# Shaping a nanobody against a DUF1822 family protein

The target is a DUF1822 family protein from Cyanophyceae, possibly a single domain of it. Its site spans strands and neighbouring loops, where hydrophobic side chains lie among acidic ones.

Target sequence: MILVVAFTPENDKEMNMLVEVRPTSGQIYLPPNLQLMALDEEGAVLMEAQTRSSNNFIQLQFSGFPGECFTVKVALGNISVSENFVI

Starting nanobody: QVQLVESGGGSVQAGGSLRLSCAASGKTLSNYAFGWFRQAPGKEREGVAALRGNGGPIYYADSVKGRFTVSLDNAKNTVYLQMNSLKPEDTALYYCAAARPRLSARLDVSVVDYWGQGTQVTVSA

Structure prediction before any mutation:
């Protein structure tokens, strides 16, 4: 699986974050029950999405101010990976 | 699309309490932030309180901290504003608001995506 995190201007003050999970090259679909979460600085869930049976990708989109922190968590079954970001 | 309908406004004496309700409808409400704004005659609309649909920090304006409590009932898709120890300066038209997800707990007027119709709160001395 491939994790993509993109930052673009939302307006004069905020940045838009696009967080997306894609299949590895050569695969069409993500596995079912894949969880994608964005967490705030306190560890509370900001957004989440979960794959069903035929997802080509899943994504989250949210905004924040420069200097704010968030965490991306990707989980499948008993395996999870987390990555921390600063805007 | 999100729709918001406020209720619970009215008149009370200073020191009294009111609870405002905002019934929300739409898809994926847990991924929205909700808040209350107010506008007194001749003044700009100001943020009062805000929270996210799926949890996290809660915002209160300094002028209402300790007196107002915002909450969400996920089962009813209803946002509440419990207003205690009301003062005449709390007199305003109160609006429910919804915004797309933000890291910040505070909602600014400029980022609100959906507004309710407003409900009047009047506090007499």
């Amino acid at each position: 699986m491939i994790l993509v995190v993109a930052f673009t201007p939302e307006n004069d003050k905020e940045m838009n974050m696009l967080v997306e999970v894609r299949p590895t090259s050569g695969q069409i679909y993500l596995p079912p029950n894949l969880q994608l979460m964005a967490l705030d600085e306190e560890g509370a869930v900001l957004m989440e999405a979960q794959t069903r049976s035929s997802n080509n990708f899943i994504q989250l989109q949210f905004s924040g101010f420069p200097g704010e922190c968030f965490t991306v968590k990707v989980a499948l079954g008993n395996i999870s990976v987390s990555e921390n970001f600063v805007i | 699309q999100v729709q918001l309908v406020e209720s619970g406004g009215g008149s009370v004496q200073a020191g009294g309490s009111l609870r405002l309700s905002c019934a929300a409808s739409g898809k994926t409400l847990s991924n929205y932030a909700f808040g209350w704004f107010r506008q007194a005659p001749g003044k700009e609309r100001e943020g009062v309180a805000a929270l996210r649909g799926n949890g996290g920090p809660i915002y209160y304006a300094d002028s209402v901290k300790g007196r107002f409590t915002v909450s969400l009932d996920n089962a009813k898709n209803t946002v509440y504003l419990q207003m205690n120890s009301l003062k005449p300066e709390d007199t305003a038209l109160y609006y429910c608001a919804a915004a797309r997800p933000r890291l910040s707990a505070r909602l600014d007027v400029s980022v609100v995506d959906y507004w309710g119709q407003g409900t009047q709160v009047t506090v007499s001395a």

All structures and binding effects here are computed, not measured. Numbering runs sequentially along each chain and follows no antibody scheme.

At the start, the binder's CDR2 loop meets target D40, V45 and L46, while its CDR3 loop lies against target M47 and the stretch around F62. Each variant is made from the best design so far, called the reference, and compared with it.

## CDR3 and the surface around target M47 and D40

Does swapping P to S at position 101 make a worse binder? Yes, it is predicted to bind worse. In the reference, this CDR3 proline rests on target M47 and shares a backbone hydrogen bond with target S63. With serine, the binder has no reliable placement, perhaps because a small polar residue supplies neither the ring's nonpolar surface nor its rigidity.

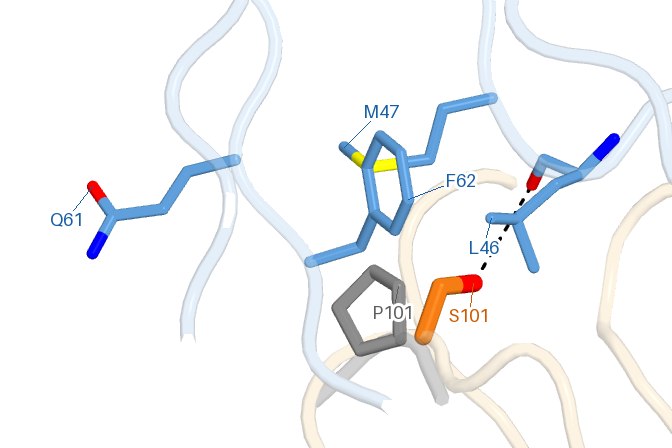
P to S at position 101 near target M47 and F62, with the old side chain gray, the new one orange and target residues blue. Throughout, dashed lines are the polar contacts of just the one model drawn; the text follows the consensus of the predictions, so the two can differ.

Would you regret ordering P to S at position 57, A to K at 105 and L to W at 107? No, predicted binding improves greatly, and this variant becomes the reference. Where alanine made no lasting contact, binder K105 forms salt bridges with target D40 and E42. Binder S57 and W107 have no steady partner. Elsewhere, binder R100 gains packing on target E10, while R102 loses its hydrogen bond to target S63 and S104 leaves target F65. The new charge pairing is a plausible cause, though the swaps are not tested separately.

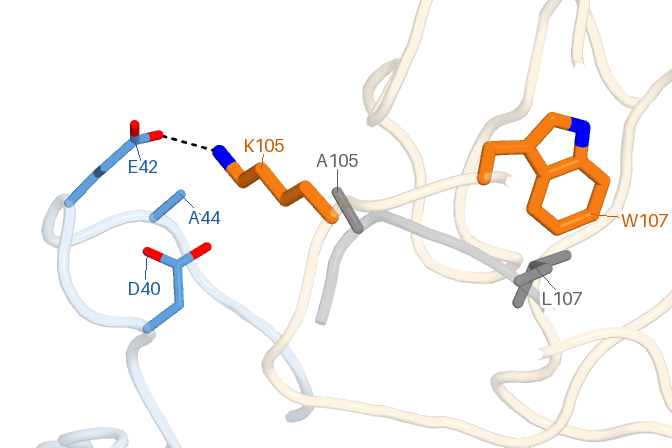
A to K at position 105 and L to W at 107, with target D40, E42 and A44.

What happens to affinity with R to V at position 52, R to Q at 100 and L to D at 103? Predicted affinity falls sharply, and no convincing complex forms. The binder's arginines had paired with target D40, E10 and E14, and its L103 had nestled against target F62, F70 and I87. Removing positive charges while putting aspartate into an oily patch edged by acids probably suits this site poorly.

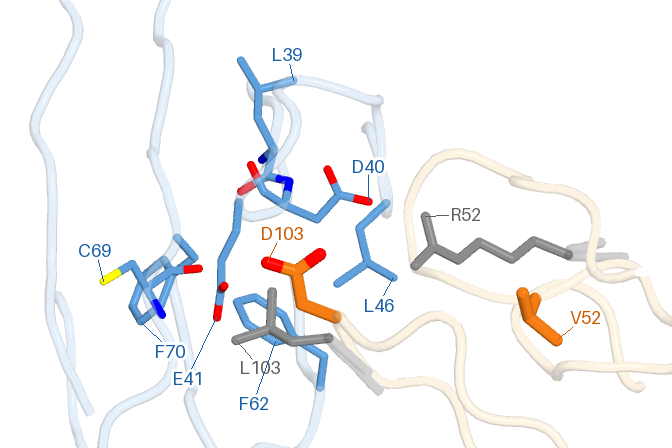
L to D at position 103 and R to V at 52, laid onto the reference's pose, with target D40, L46, F62 and F70.

## The CDR3 stretch along target S63

Does combining N to W at position 54, R to N at 100 and P to H at 101 help or hurt? It hurts predicted binding badly. Binder N100 only brushes target S63, giving up arginine's salt bridges to target E10 and E14. H101 keeps the backbone bond and target M47 but loses target F62, and binder N31 also leaves M47. In CDR2, tryptophan merely grazes the target, as asparagine did. Lost charge pairing and thinner packing may both contribute.

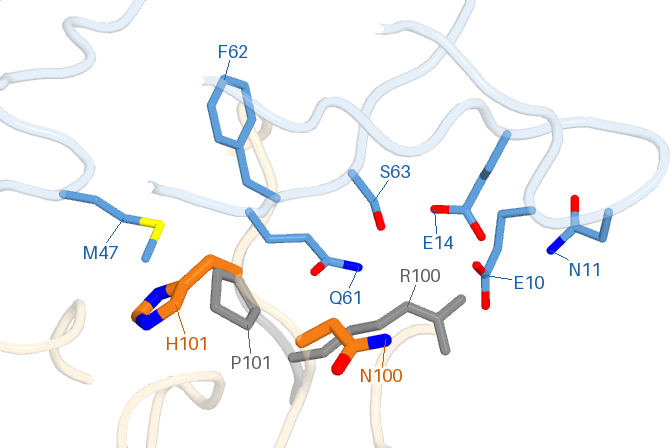
P to H at position 101 and R to N at 100, with target E10, E14, M47, F62 and S63.

Is the binder worse after P to L at position 101 and K to L at 105? Yes, it is expected to bind worse. Binder L101 holds target M47 and S63 but not F62, and L105 cannot replace the salt bridges to target D40 and E42. Binder N31 again slips off target M47. New hydrogen bonds, from R100 to target N16 and S104 to target E68, apparently fail to compensate.

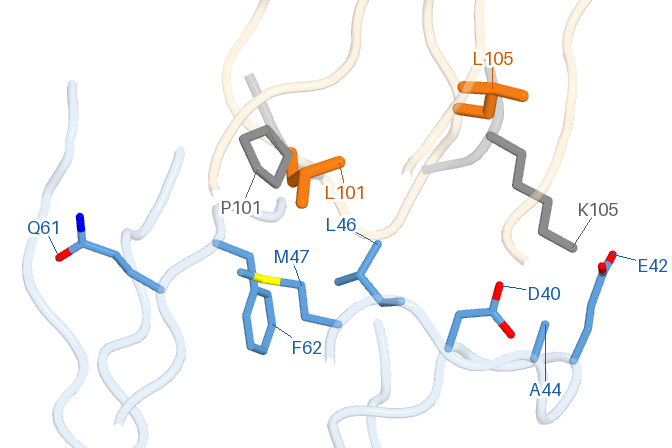
P to L at position 101 and K to L at 105, with target D40, E42, M47 and F62.

Would ordering P to S at position 101, R to L at 102 and K to R at 105 be cause for regret? Probably, since computed binding gets much worse and the binder's placement becomes uncertain. Position 105 stays positive, but leucine cannot maintain R102's salt bridge to target E14, and serine at 101 has already been unfavorable alone.

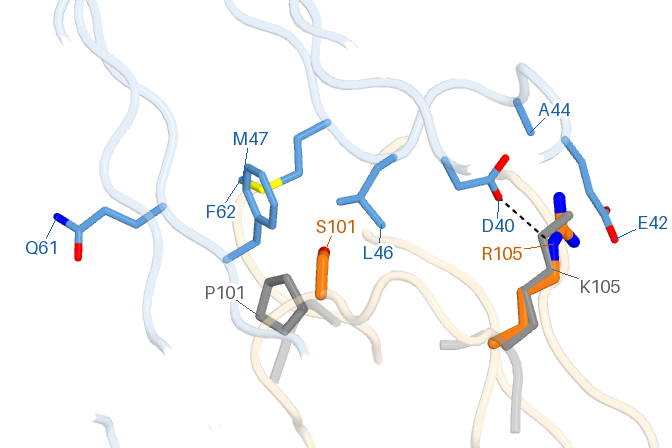
P to S at position 101 and K to R at 105, with target D40, E42, M47 and F62.

How does affinity respond to P to M at position 101? Predicted affinity rises, making this the new reference. Methionine preserves the packing on target M47 and F62 and the backbone bond to S63, and also reaches target L46. Its long, flexible side chain seems to cover more of the hydrophobic patch.

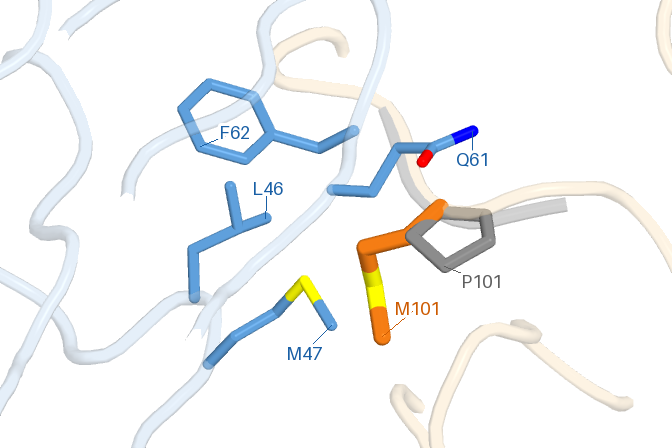
P to M at position 101, with target L46, M47, Q61 and F62.

Do S to I at position 30, R to K at 102 and L to Q at 103 help or hurt? They hurt severely in the prediction, leaving no dependable pose. Binder S30, in CDR1, had only skimmed target M47. Lysine keeps the charge that faced target E14, though with different geometry. The likeliest problem is polar glutamine where leucine lay against target L46, F62 and F70, but its effect is not isolated.

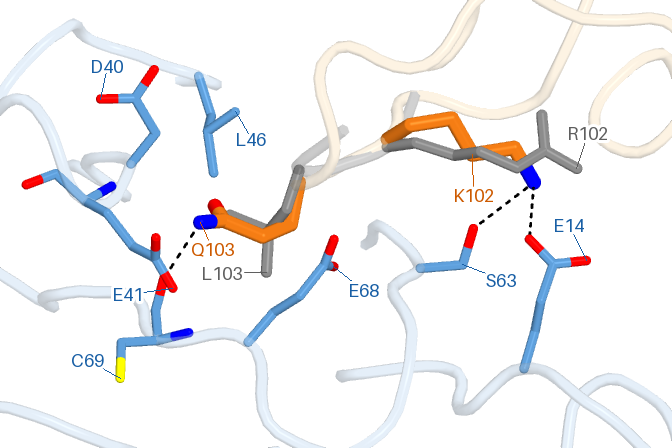
L to Q at position 103 and R to K at 102, with target E14, D40, L46, S63 and E68.

## CDR2 and the contacts near target E10 and E14

Does the binder fare worse with N to P at position 54, R to P at 102 and S to N at 104? Yes, modelled binding is far worse, with no clear docking position. In the reference, binder N54 hydrogen-bonds to the backbone of target V45, R102 pairs with target E14, and S104 lightly touches target E68. Proline can make neither of those bonds and may also distort both loops.

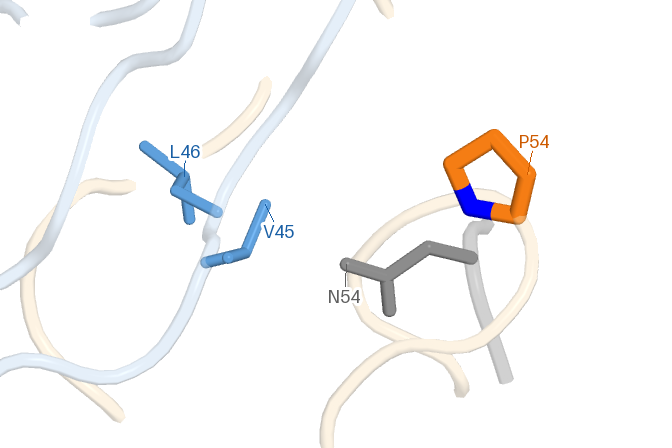
N to P at position 54, with target V45 and L46.

Would you be sorry to order M to S at position 101, R to G at 102 and W to L at 107? Probably, as predicted binding drops steeply and the complex cannot be placed with confidence. Binder W107 had no steady contact, but the other swaps remove the side chains that met target L46, M47, F62 and E14. Adjacent serine and glycine may loosen CDR3 as well.

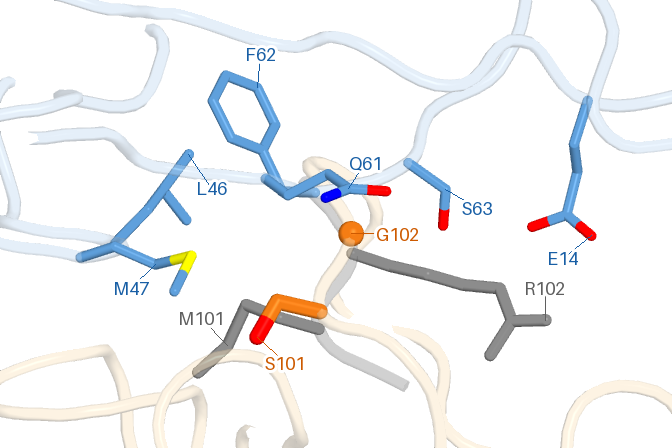
M to S at position 101 and R to G at 102, with target E14, L46, M47 and F62.

What does N to S at position 54 do to affinity? Predicted affinity holds about steady, and the reference keeps asparagine. Serine trades the hydrogen bond to the backbone of target V45 for packing against target V45 and E48, apparently an even exchange.

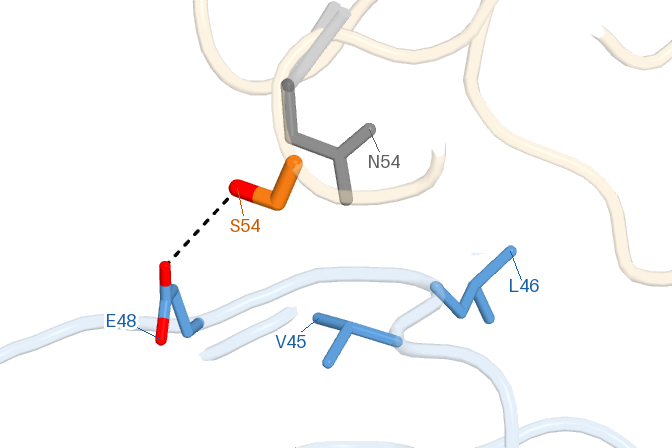
N to S at position 54, with target V45, L46 and E48.

Does R to H at position 100 help or hurt? Neither: computed binding is about the same, so arginine stays. Histidine gives up the packing and salt bridge with target E10 but hydrogen-bonds to target S63, which may offset the loss.

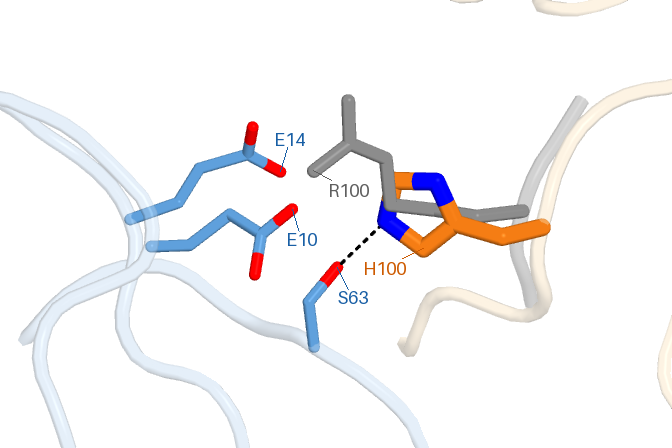
R to H at position 100, with target E10, E14 and S63.

## Position 101 and the wider CDR3 loop

Is the binder worse after M to P at position 101 and V to D at 111? No, it is predicted to bind better, and both swaps enter the reference. Proline retains target M47, F62 and S63 but lets go of L46, and position 111 has no steady contact before or after. In CDR2, binder G53 gains a backbone hydrogen bond with target L46, while N54 shifts its bonding from target V45 to the backbone of E48.

This variant differs only by D111 from the earlier proline design that methionine beat. That suggests an indirect benefit from the aspartate, though the contacts do not show how.

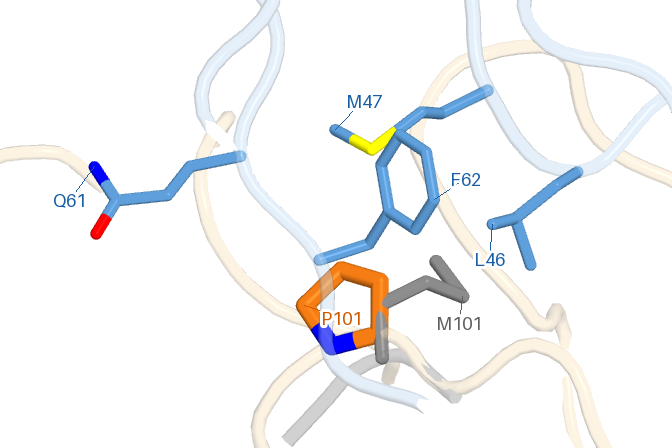
M to P at position 101, with target L46, M47, Q61 and F62.

Is P to S at position 101 with R to L at 102 an order you would regret? Probably, because expected binding is far weaker and no trustworthy pose emerges. The swaps remove the ring that sat on target M47 and F62 and the charge that met target E14. The pair also fared badly earlier, and here it does so with binder K105 intact.

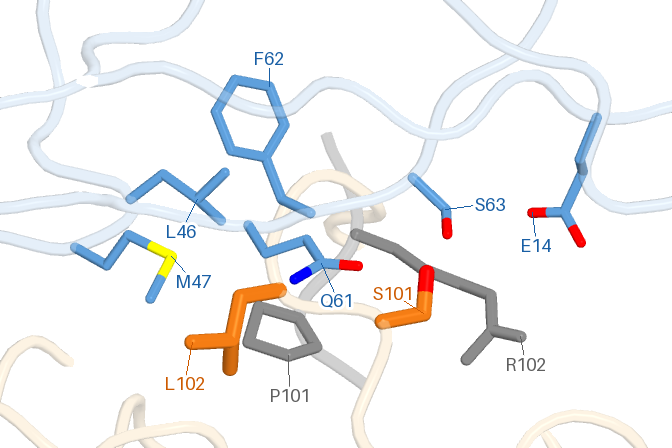
P to S at position 101 and R to L at 102, laid onto the reference's pose, with target E14, M47, F62 and S63.

Where does affinity go with G to L at position 55, R to T at 100 and P to K at 101? Predicted affinity plunges, and the binder finds no settled position. Its G55 had lightly touched target V45 and E48, where leucine might crowd the loop. Threonine cannot form the salt bridge to target E10, and lysine brings a charge to the position facing target M47 and F62. Any of these could contribute.

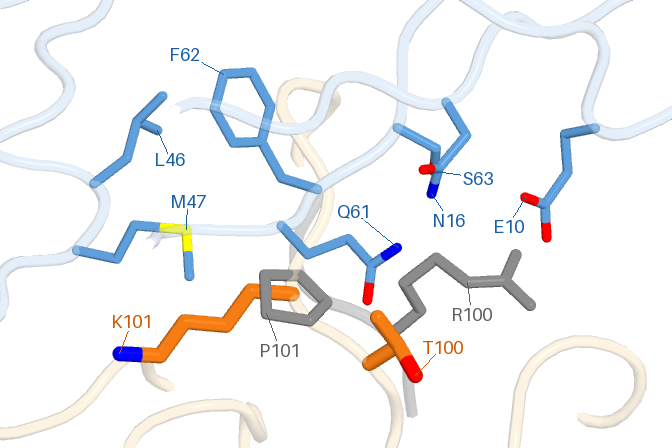
P to K at position 101 and R to T at 100, with target E10, M47, F62 and S63.

Does R to T at position 100 with R to M at 106 help or hurt? It hurts modelled binding greatly. Binder T100 loses target E10 and only grazes S63, while M106 loses the salt bridge to target E14 and the packing on F65. Binder K105 also parts from target D40. Since histidine is tolerated at 100, the cost may lie at 106, in threonine itself, or in shedding both charges together.

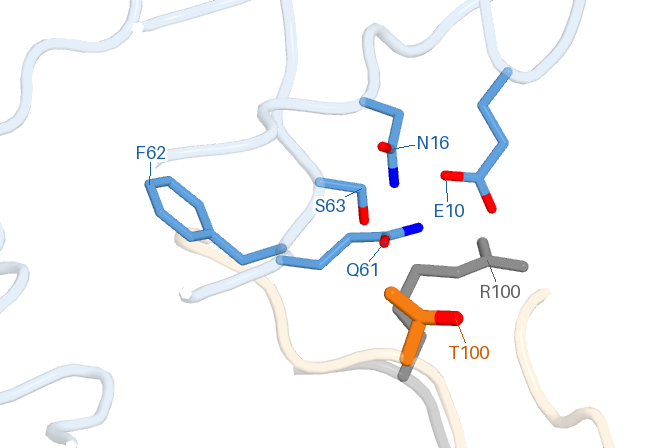
R to T at position 100, with target E10, N16, Q61, F62 and S63.

## The whole interface

The best design carries P to S at position 57, A to K at 105, L to W at 107 and V to D at 111. It is predicted to bind far better than the start, with a confidently modelled interface.

Final nanobody: QVQLVESGGGSVQAGGSLRLSCAASGKTLSNYAFGWFRQAPGKEREGVAALRGNGGSIYYADSVKGRFTVSLDNAKNTVYLQMNSLKPEDTALYYCAAARPRLSKRWDVSDVDYWGQGTQVTVSA

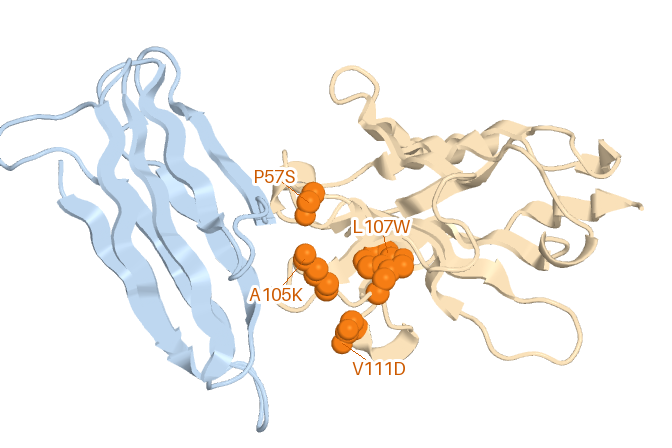
The final complex, with the target pale blue, the binder pale orange and side chains that differ from the start as orange spheres.

The predictions favor a nonpolar centre in CDR3, with binder positions 101 and 103 both bonded through their backbones to target S63. Position 101 suits proline or methionine, which reach both target M47 and F62. Leucine at 103 covers target L46, F62, F70 and I87.

Around that centre, they favor positive side chains facing the target's acids: binder R52 and K105 at target D40, K105 at E42, and R102 and R106 at E14. The support for these, as for L103, comes from contacts and combined swaps. Binder position 100 accepts arginine or histidine. CDR2 adds backbone bonds along target V45, L46 and E48, with either asparagine or serine tolerated at binder position 54.

The predictions argue against serine at 101, and against combinations that put polar or charged residues in the centre or strip the positive charges around it.